Mutating a minibinder against a molybdopterin synthase sulfur carrier subunit

The target was the molybdopterin synthase sulfur carrier subunit from Neptunomonas: MIQLVFFASVREQLGRSEYQVAHCGGITVDELLTLVAQELGENAANLFADANLLVAINQEMAARTDKVNDSDEVAVFPPVTGG

The starting design was a 94-residue helical minibinder: SERREFKRLLFFLKLIKKEVKKAKDENSMENIVKIISQTLGQTDSEEIKKFAKKLGKEANEAVKKGNDVEEFRKAIIAFIKRLKKFILMLMNNQ

Co-folded model of the target and the binder:
């Protein structure tokens, strides 16, 4: 299981603070977000399409290309710098 | 759980403090303040909300007072540090 945690406008737009994905890892954050969007729908897909979202793995800032392992916690935040 | 929520807020404050230190202009600082305000408004703790609201007045006054990004940065960092201490106090009283 991989745990997602959503903050600020991300939490507000998704209408949830958390989500668990049944996955054993070995994928990137970007791949994980794609799987989550497939489960949560178009609103999540549109939100996660913003490459400027801030992501973290296990309380450390990460890139969307970084690998996620089983039991990791992935946090998603809105961008600091506007487009 | 409430303790899990407090730990996530402490992590959020650690992360957002790094973003405050990196920010180079008023627009980024204003976006950071919005992110902090939304995150704290979403907490279940009325104590955190009240404390954050009081400290937020001080940060907002610093924004209005000057065009100096460094004074704005200092105000936000001070806000984060005091809020972190408050959350740790709440966790220790559980």
């Amino acid at each position: 299981m991989i745990q997602l945690v959503f903050f600020a406008s991300v939490r507000e737009q998704l209408g949830r603070s958390e989500y668990q994905v049944a996955h054993c890892g070995g994928i990137t954050v970007d791949e994980l977000l794609t799987l989550v969007a497939q489960e949560l729908g178009e609103n999540a897909a549109n939100l996660f399409a913003d490459a400027n979202l801030l992501v973290a793995i296990n309380q450390e800032m990460a890139a969307r290309t970084d690998k996620v392992n089983d039991s990791d916690e992935v946090a998603v935040f809105p961008p600091v710098t506007g487009g | 759980s409430e303790r899990r929520e407090f730990k996530r807020l402490l992590f959020f404050l650690k992360l957002i403090k790094k973003e405050v230190k990196k920010a180079k202009d008023e627009n980024s600082m204003e976006n950071i303040v919005k992110i902090i305000s939304q995150t704290l408004g979403q907490t279940d703790s009325e104590e955190i909300k009240k404390f954050a609201k009081k400290l937020g007045k001080e940060a907002n006054e610093a924004v209005k007072k000057g065009n100096d990004v460094e004074e704005f940065r200092k105000a936000i960092i001070a806000f984060i540090k005091r809020l972190k201490k408050f959350i740790l106090m709440l966790m220790n009283n559980q």

The site centred on the target's strand residues F7 and F77, and two binder helices covered it. From helix 1, F12 lay against both rings, F11 and L15 met target F77 and its surroundings, and R8 paired with target E18 and E73. Helix 2 ran from the target's V80 loop, held by binder N31, I32 and I35, to target A8, S9 and R11, held by binder Q38 and Q42. All structures and binding effects described here were computed, and none was measured in an experiment.

The first step, R8Y with Q38Y, was expected to hurt binding severely. Binder R8 had rested on target V5 while making its salt bridges, and Q38 had hydrogen-bonded to the backbone of target S9. Tyrosine offers neither the charge nor the flexible amide, which may explain the loss, but the variant could not be placed reliably on the target.

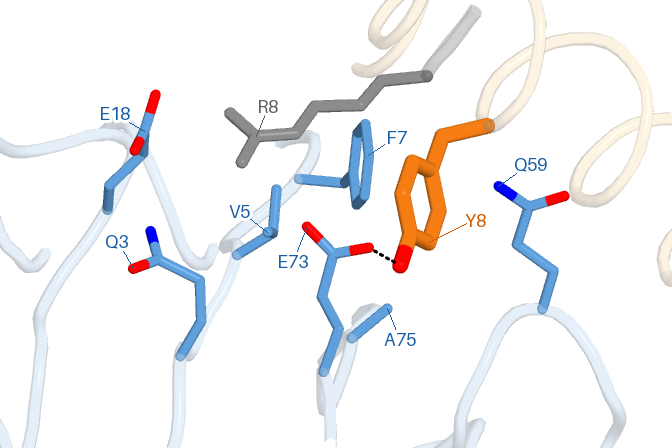
R8Y is shown near target V5, E18 and E73, with the old side chain gray, the new one orange and target residues blue. Each close-up shows one of several predicted models, with close polar atoms joined by dashes; the description keeps to bonds found in a majority of the models.

Next came F12M and L15M, with no appreciable change expected. Binder M12 kept the contacts with target F7 and F77, while M15 kept target M61 and F77 and added L54. Flexible, nonpolar methionine apparently covered this patch about as well as the original residues. The starting design remained the baseline.

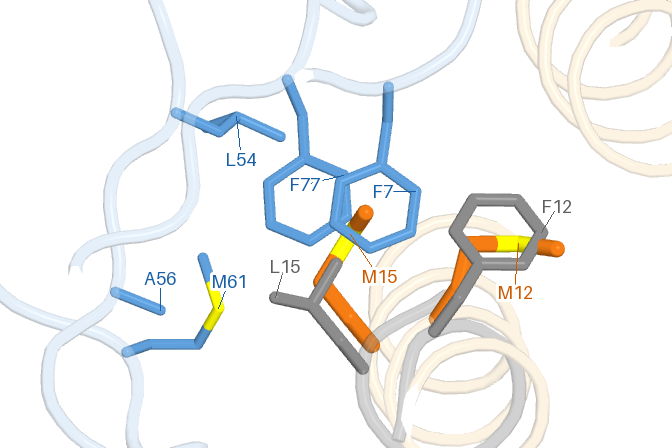
L15M and F12M are shown with target F7, L54, M61 and F77.

The third step paired F11Y with Q42Y and was expected to hurt. The ring at binder position 11 kept target Q59 but exchanged A56 and F77 for F7 and A75. Binder Y42 lay against target R11 and E12, without the hydrogen bonds that Q42 had made to the A8 backbone and, through its own backbone, to R11. Either change could have been responsible.

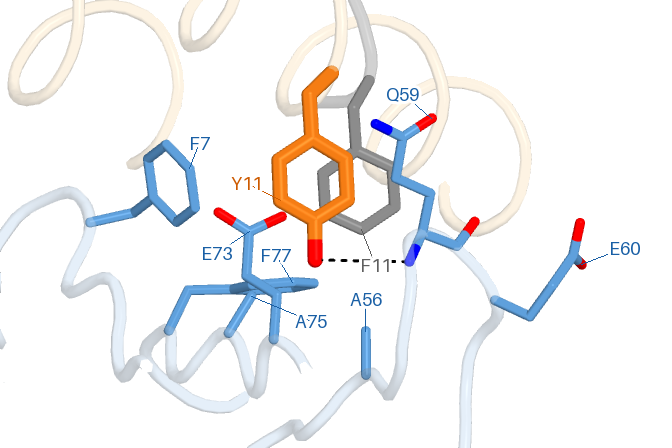
F11Y is shown among target F7, A56, Q59, A75 and F77.

L15Q and N31W together were expected to hurt badly, and gave no dependable complex. The first put a polar amide where leucine had touched the nonpolar target M61 and F77. The second put a bulky indole where asparagine had hydrogen-bonded to the backbone of target V80. Both were plausible liabilities.

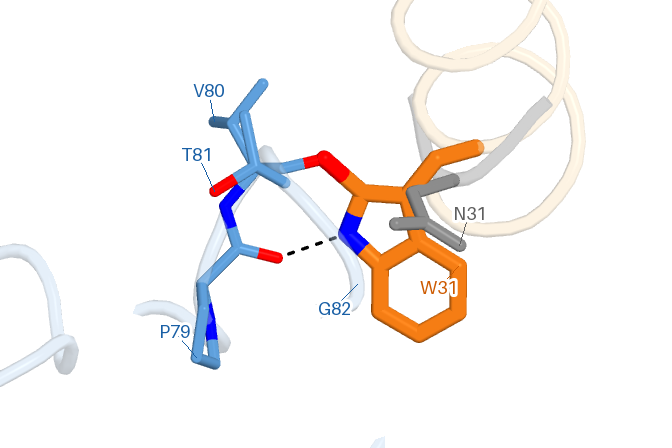
N31W is shown beside target P79, V80, T81 and G82.

Step five, N27V with T39I, was expected to hurt. Binder position 27 had no consistent contact before or after. I39 kept threonine's contact with target F7 and added A8, while binder E19 lost target L54. These small shifts did not clearly explain the result.

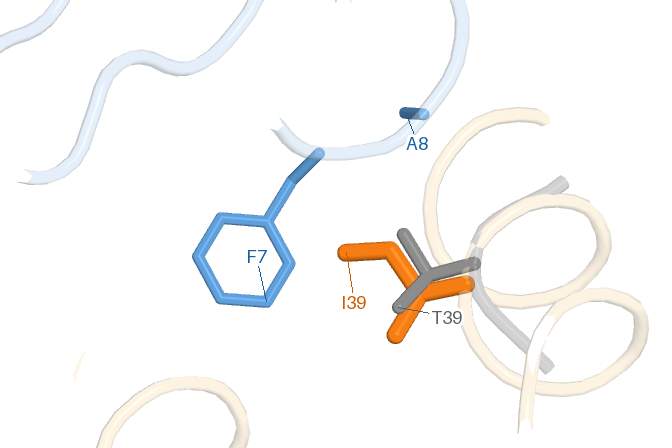
T39I is shown next to target F7 and A8.

With F12I and I35V, binding was expected to suffer greatly. Binder F12 had spanned target F7 and F77, and I35 had sat against target P78 and V80. No trustworthy arrangement emerged, perhaps because both helices lost nonpolar bulk at once.

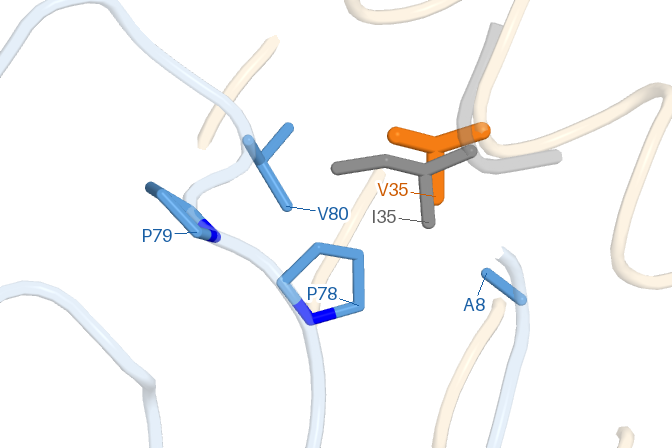
I35V is shown with target A8, P78, P79 and V80.

The seventh step combined F11G and S28T, and was expected to help. Binder G11 gave up the ring's contacts with target A56 and F77 and only grazed Q59. T28 settled against target V80, which serine had merely brushed, and binder Q42 gained a hydrogen bond to target E12. Threonine's extra methyl group suits a valine neighbour, and removing the ring may have let helix 1 sit better, since binder L15 now reached target A56, Q59 and E60 as well. The two effects could not be separated, and both mutations entered the baseline.

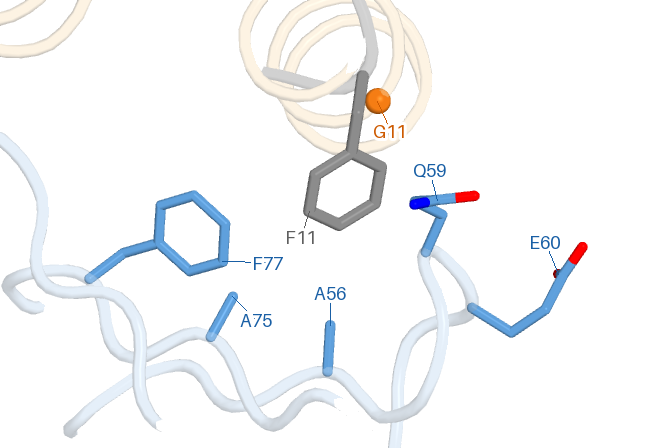
F11G is shown facing target A56, Q59, E60 and F77.

On that background, I32L with Q42I was expected to hurt heavily, and the binder's placement became uncertain. Leucine reshaped a side chain that had touched target V80. Isoleucine at binder position 42 removed the amide that had bonded to target A8 and E12, a role no hydrocarbon side chain can fill.

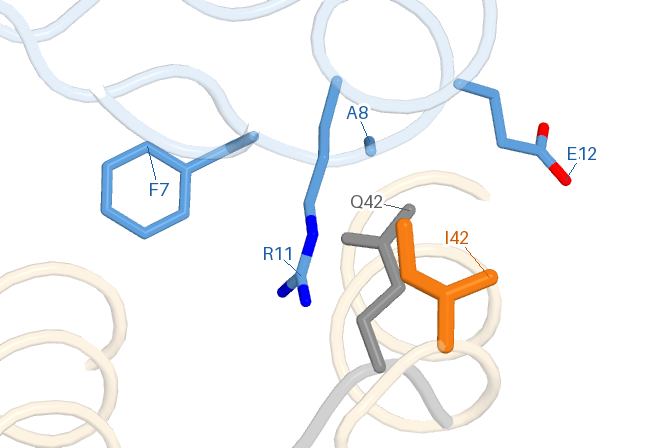
Q42I is shown near target F7, A8, R11 and E12.

R8K and K14R, the ninth step, were expected to hurt. Binder K8 held on to target V5 and E18 but lost the salt bridge to E73. R14 kept lysine's salt bridge to target E60 and added a hydrogen bond to the Q59 backbone, while binder Q42 lost its bond to target E12. Charge alone seemed insufficient, possibly because arginine's broad guanidinium group at position 8 spans neighbouring carboxylates better than lysine can.

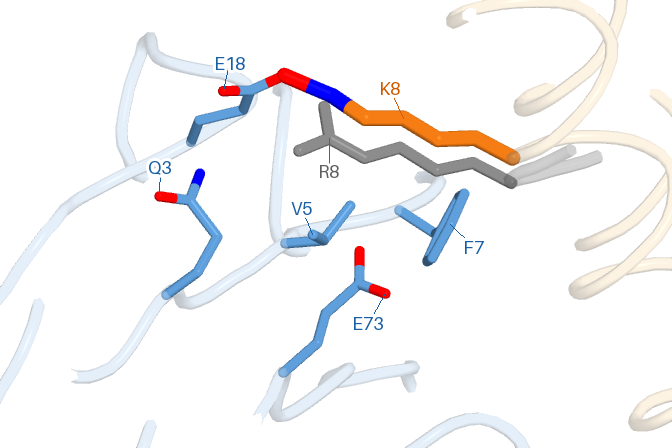
R8K is shown with target V5, E18 and E73.

The tenth step brought L15T and Q38I, which were expected to hurt considerably. The new contacts could not be read with confidence. Threonine introduced a hydroxyl where leucine had nestled among target A56, M61 and F77, and the isoleucine side chain could not reproduce glutamine's bond to the target S9 backbone.

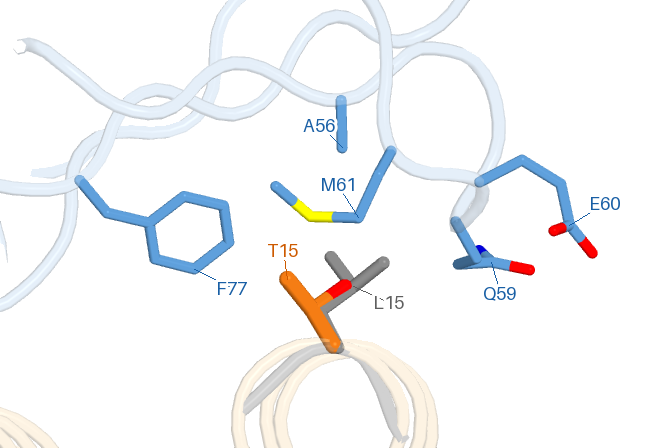
L15T is overlaid on the baseline's pose, among target A56, Q59, E60, M61 and F77.

Pairing R8W with Q38Y was expected to hurt severely. As in the first step, aromatic rings replaced the binder's polar links to target E18, E73 and S9, and no reliable binding mode was found. Tryptophan's large surface apparently could not compensate.

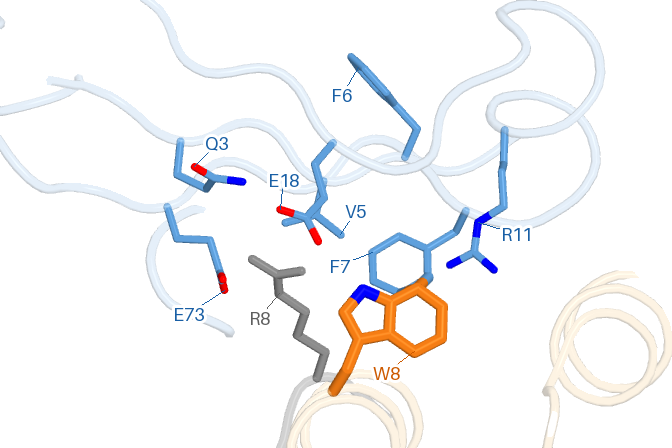
R8W is shown among target V5, F7, R11, E18 and E73.

Step twelve, F12M with L15F, was expected to hurt. Binder M12 now touched target F77 but not F7. F15 kept target M61 and F77 and gained L54, but left A56, Q59 and E60. F12M had been tolerated alongside L15M, so a rigid ring at position 15 may have fitted poorly, although the baseline had also changed since then.

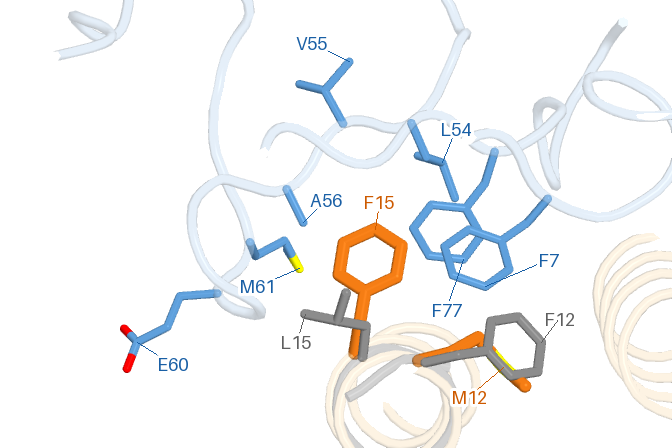
L15F and F12M are shown against target F7, L54, A56, M61 and F77.

R8P and Q42M were expected to hurt a great deal, and left the complex poorly defined. Proline removed the charge that had engaged target E18 and E73 and may also have distorted helix 1. Methionine is about as long as glutamine, but lacks the amide that had bonded to target A8 and E12.

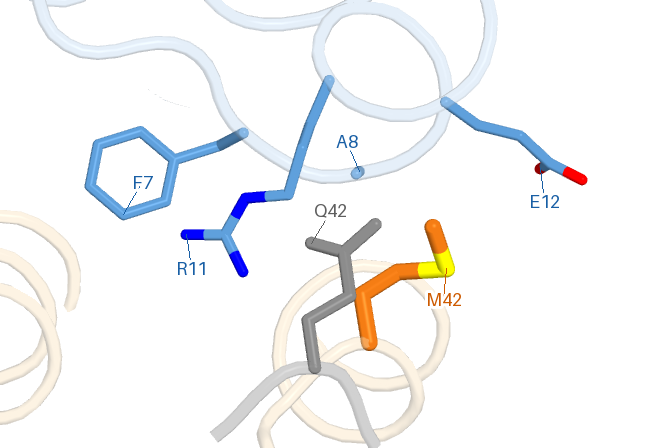
Q42M is shown beside target A8, R11 and E12.

In step fourteen, I32M and Q42N were expected to hurt sharply, again without a dependable structure. Asparagine retained the amide but, being a carbon shorter, may not have reached target A8 and E12. Methionine might equally have fitted target V80 less well than the branched isoleucine.

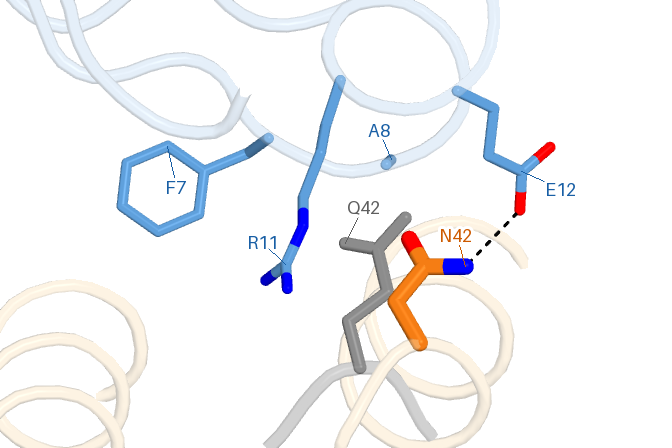
Q42N is shown with target F7, A8, R11 and E12.

Then came K14E with Q38Y, expected to hurt badly. The binder could not be positioned with any certainty. Reversing the charge at position 14 would turn the salt bridge with target E60 into a likely repulsion. However, every variant carrying Q38Y fared this poorly, so the loss of glutamine beside target S9 may have been enough.

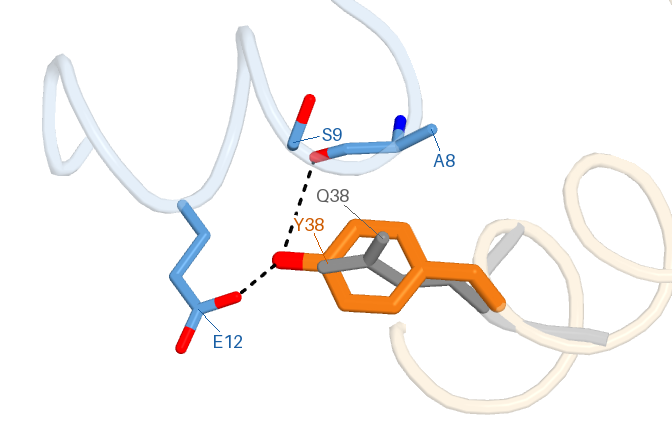
Q38Y is shown near target A8, S9 and E12.

The sixteenth step, R8N with L15F, was expected to hurt greatly. Binder N8 touched target F7 in place of V5, E18 and E73, and F15 lay on target L54 and M61, away from F77. Binder T28 also lost target V80, while E5 found a salt bridge with target R11. Such widespread changes suggested that the binder had shifted on the site.

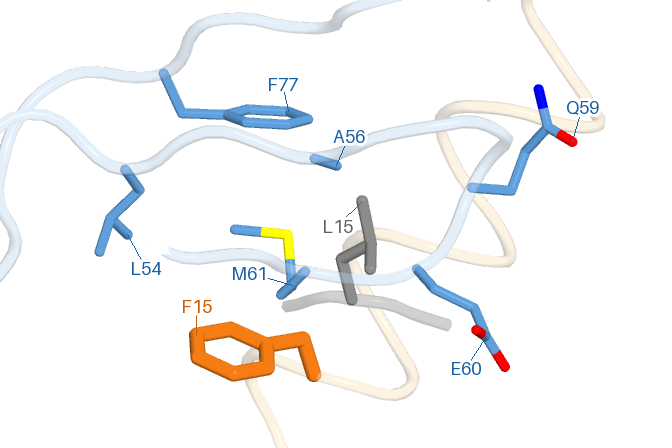
L15F is shown among target L54, A56, M61 and F77.

L15V together with K84R was expected to help. Binder V15 kept target M61 and F77 while giving up leucine's other contacts, and binder K18 and E19 both came against target M61. Position 84, on helix 4, had no lasting target contact with either side chain. A smaller, still nonpolar residue at 15 may have let its neighbours approach, though K84R could not be ruled out as a contributor. Both were carried forward.

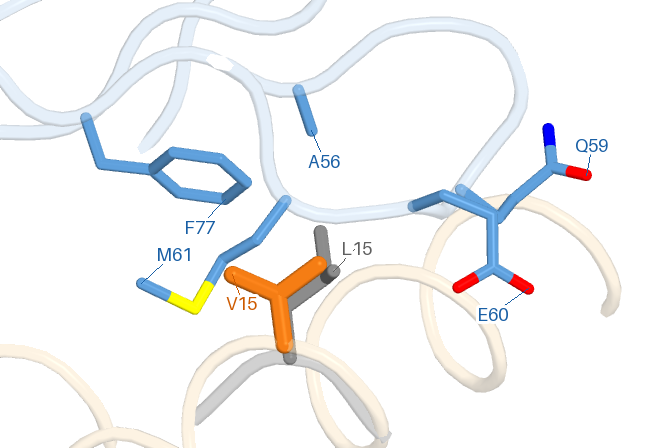
L15V is shown with target A56, Q59, E60, M61 and F77.

Step eighteen added I16F and E19L, which were expected to help. Binder I16 had only skimmed target V80, whereas F16 lay against target F77. L19 retained target M61 but not L54, and binder K18 lost its contact with M61. An aromatic partner for the target's ring and an uncharged neighbour for its methionine both made chemical sense, and the pair joined the baseline.

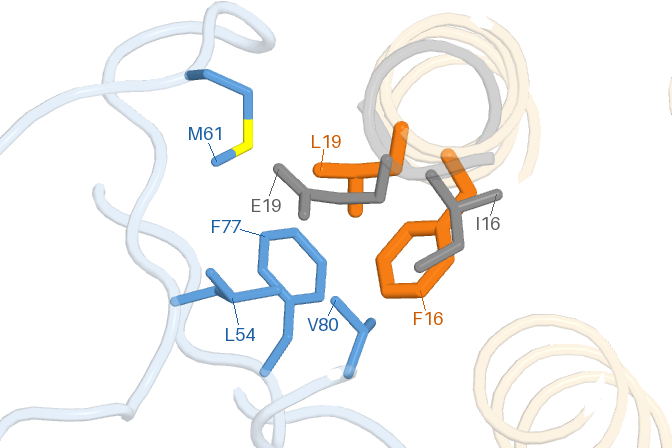
E19L and I16F are shown with target L54, M61, F77 and V80.

That design was the best overall, carrying F11G, L15V, I16F, E19L, S28T and K84R. Its interface was modelled with confidence, and it was predicted to bind far better than the start.

Its sequence was: SERREFKRLLGFLKVFKKLVKKAKDENTMENIVKIISQTLGQTDSEEIKKFAKKLGKEANEAVKKGNDVEEFRKAIIAFIKRLRKFILMLMNNQ

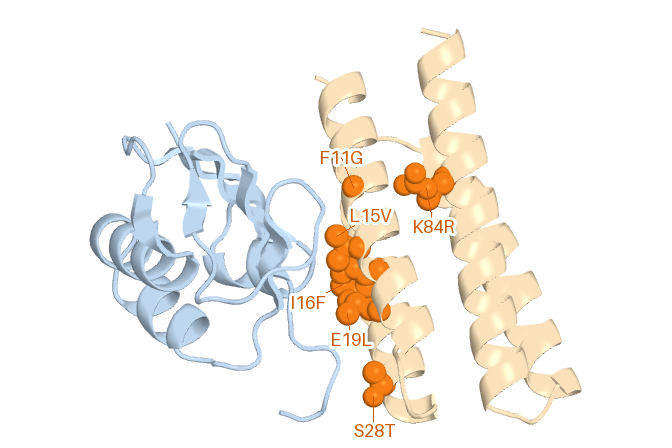
The whole final complex is shown with the target pale blue, the binder pale orange and side chains that differ from the start as orange spheres.

For this target, the predictions favored a nonpolar centre ringed by specific polar contacts. On binder helix 1, that meant aromatic F12 and F16 over the target's F7 and F77 patch, compact V15 and aliphatic L19 against target M61, and glycine at position 11. At the rim, binder R8 paired with target E18 and E73, and binder K14 and K18 with target E60. On helix 2, T28, N31, I32 and I35 gathered around target V80, T39 touched target F7, and the glutamines at 38 and 42 bonded to the target backbone at S9 and A8.

The predictions disfavored every variant that replaced binder R8, Q38 or Q42, even conservatively, as well as those with a polar or aromatic residue at 15 or changes at 31, 32 or 35. Because mutations always came in pairs, these preferences were inferences, best supported at binder positions 8, 15, 38 and 42, where several substitutions told a consistent story.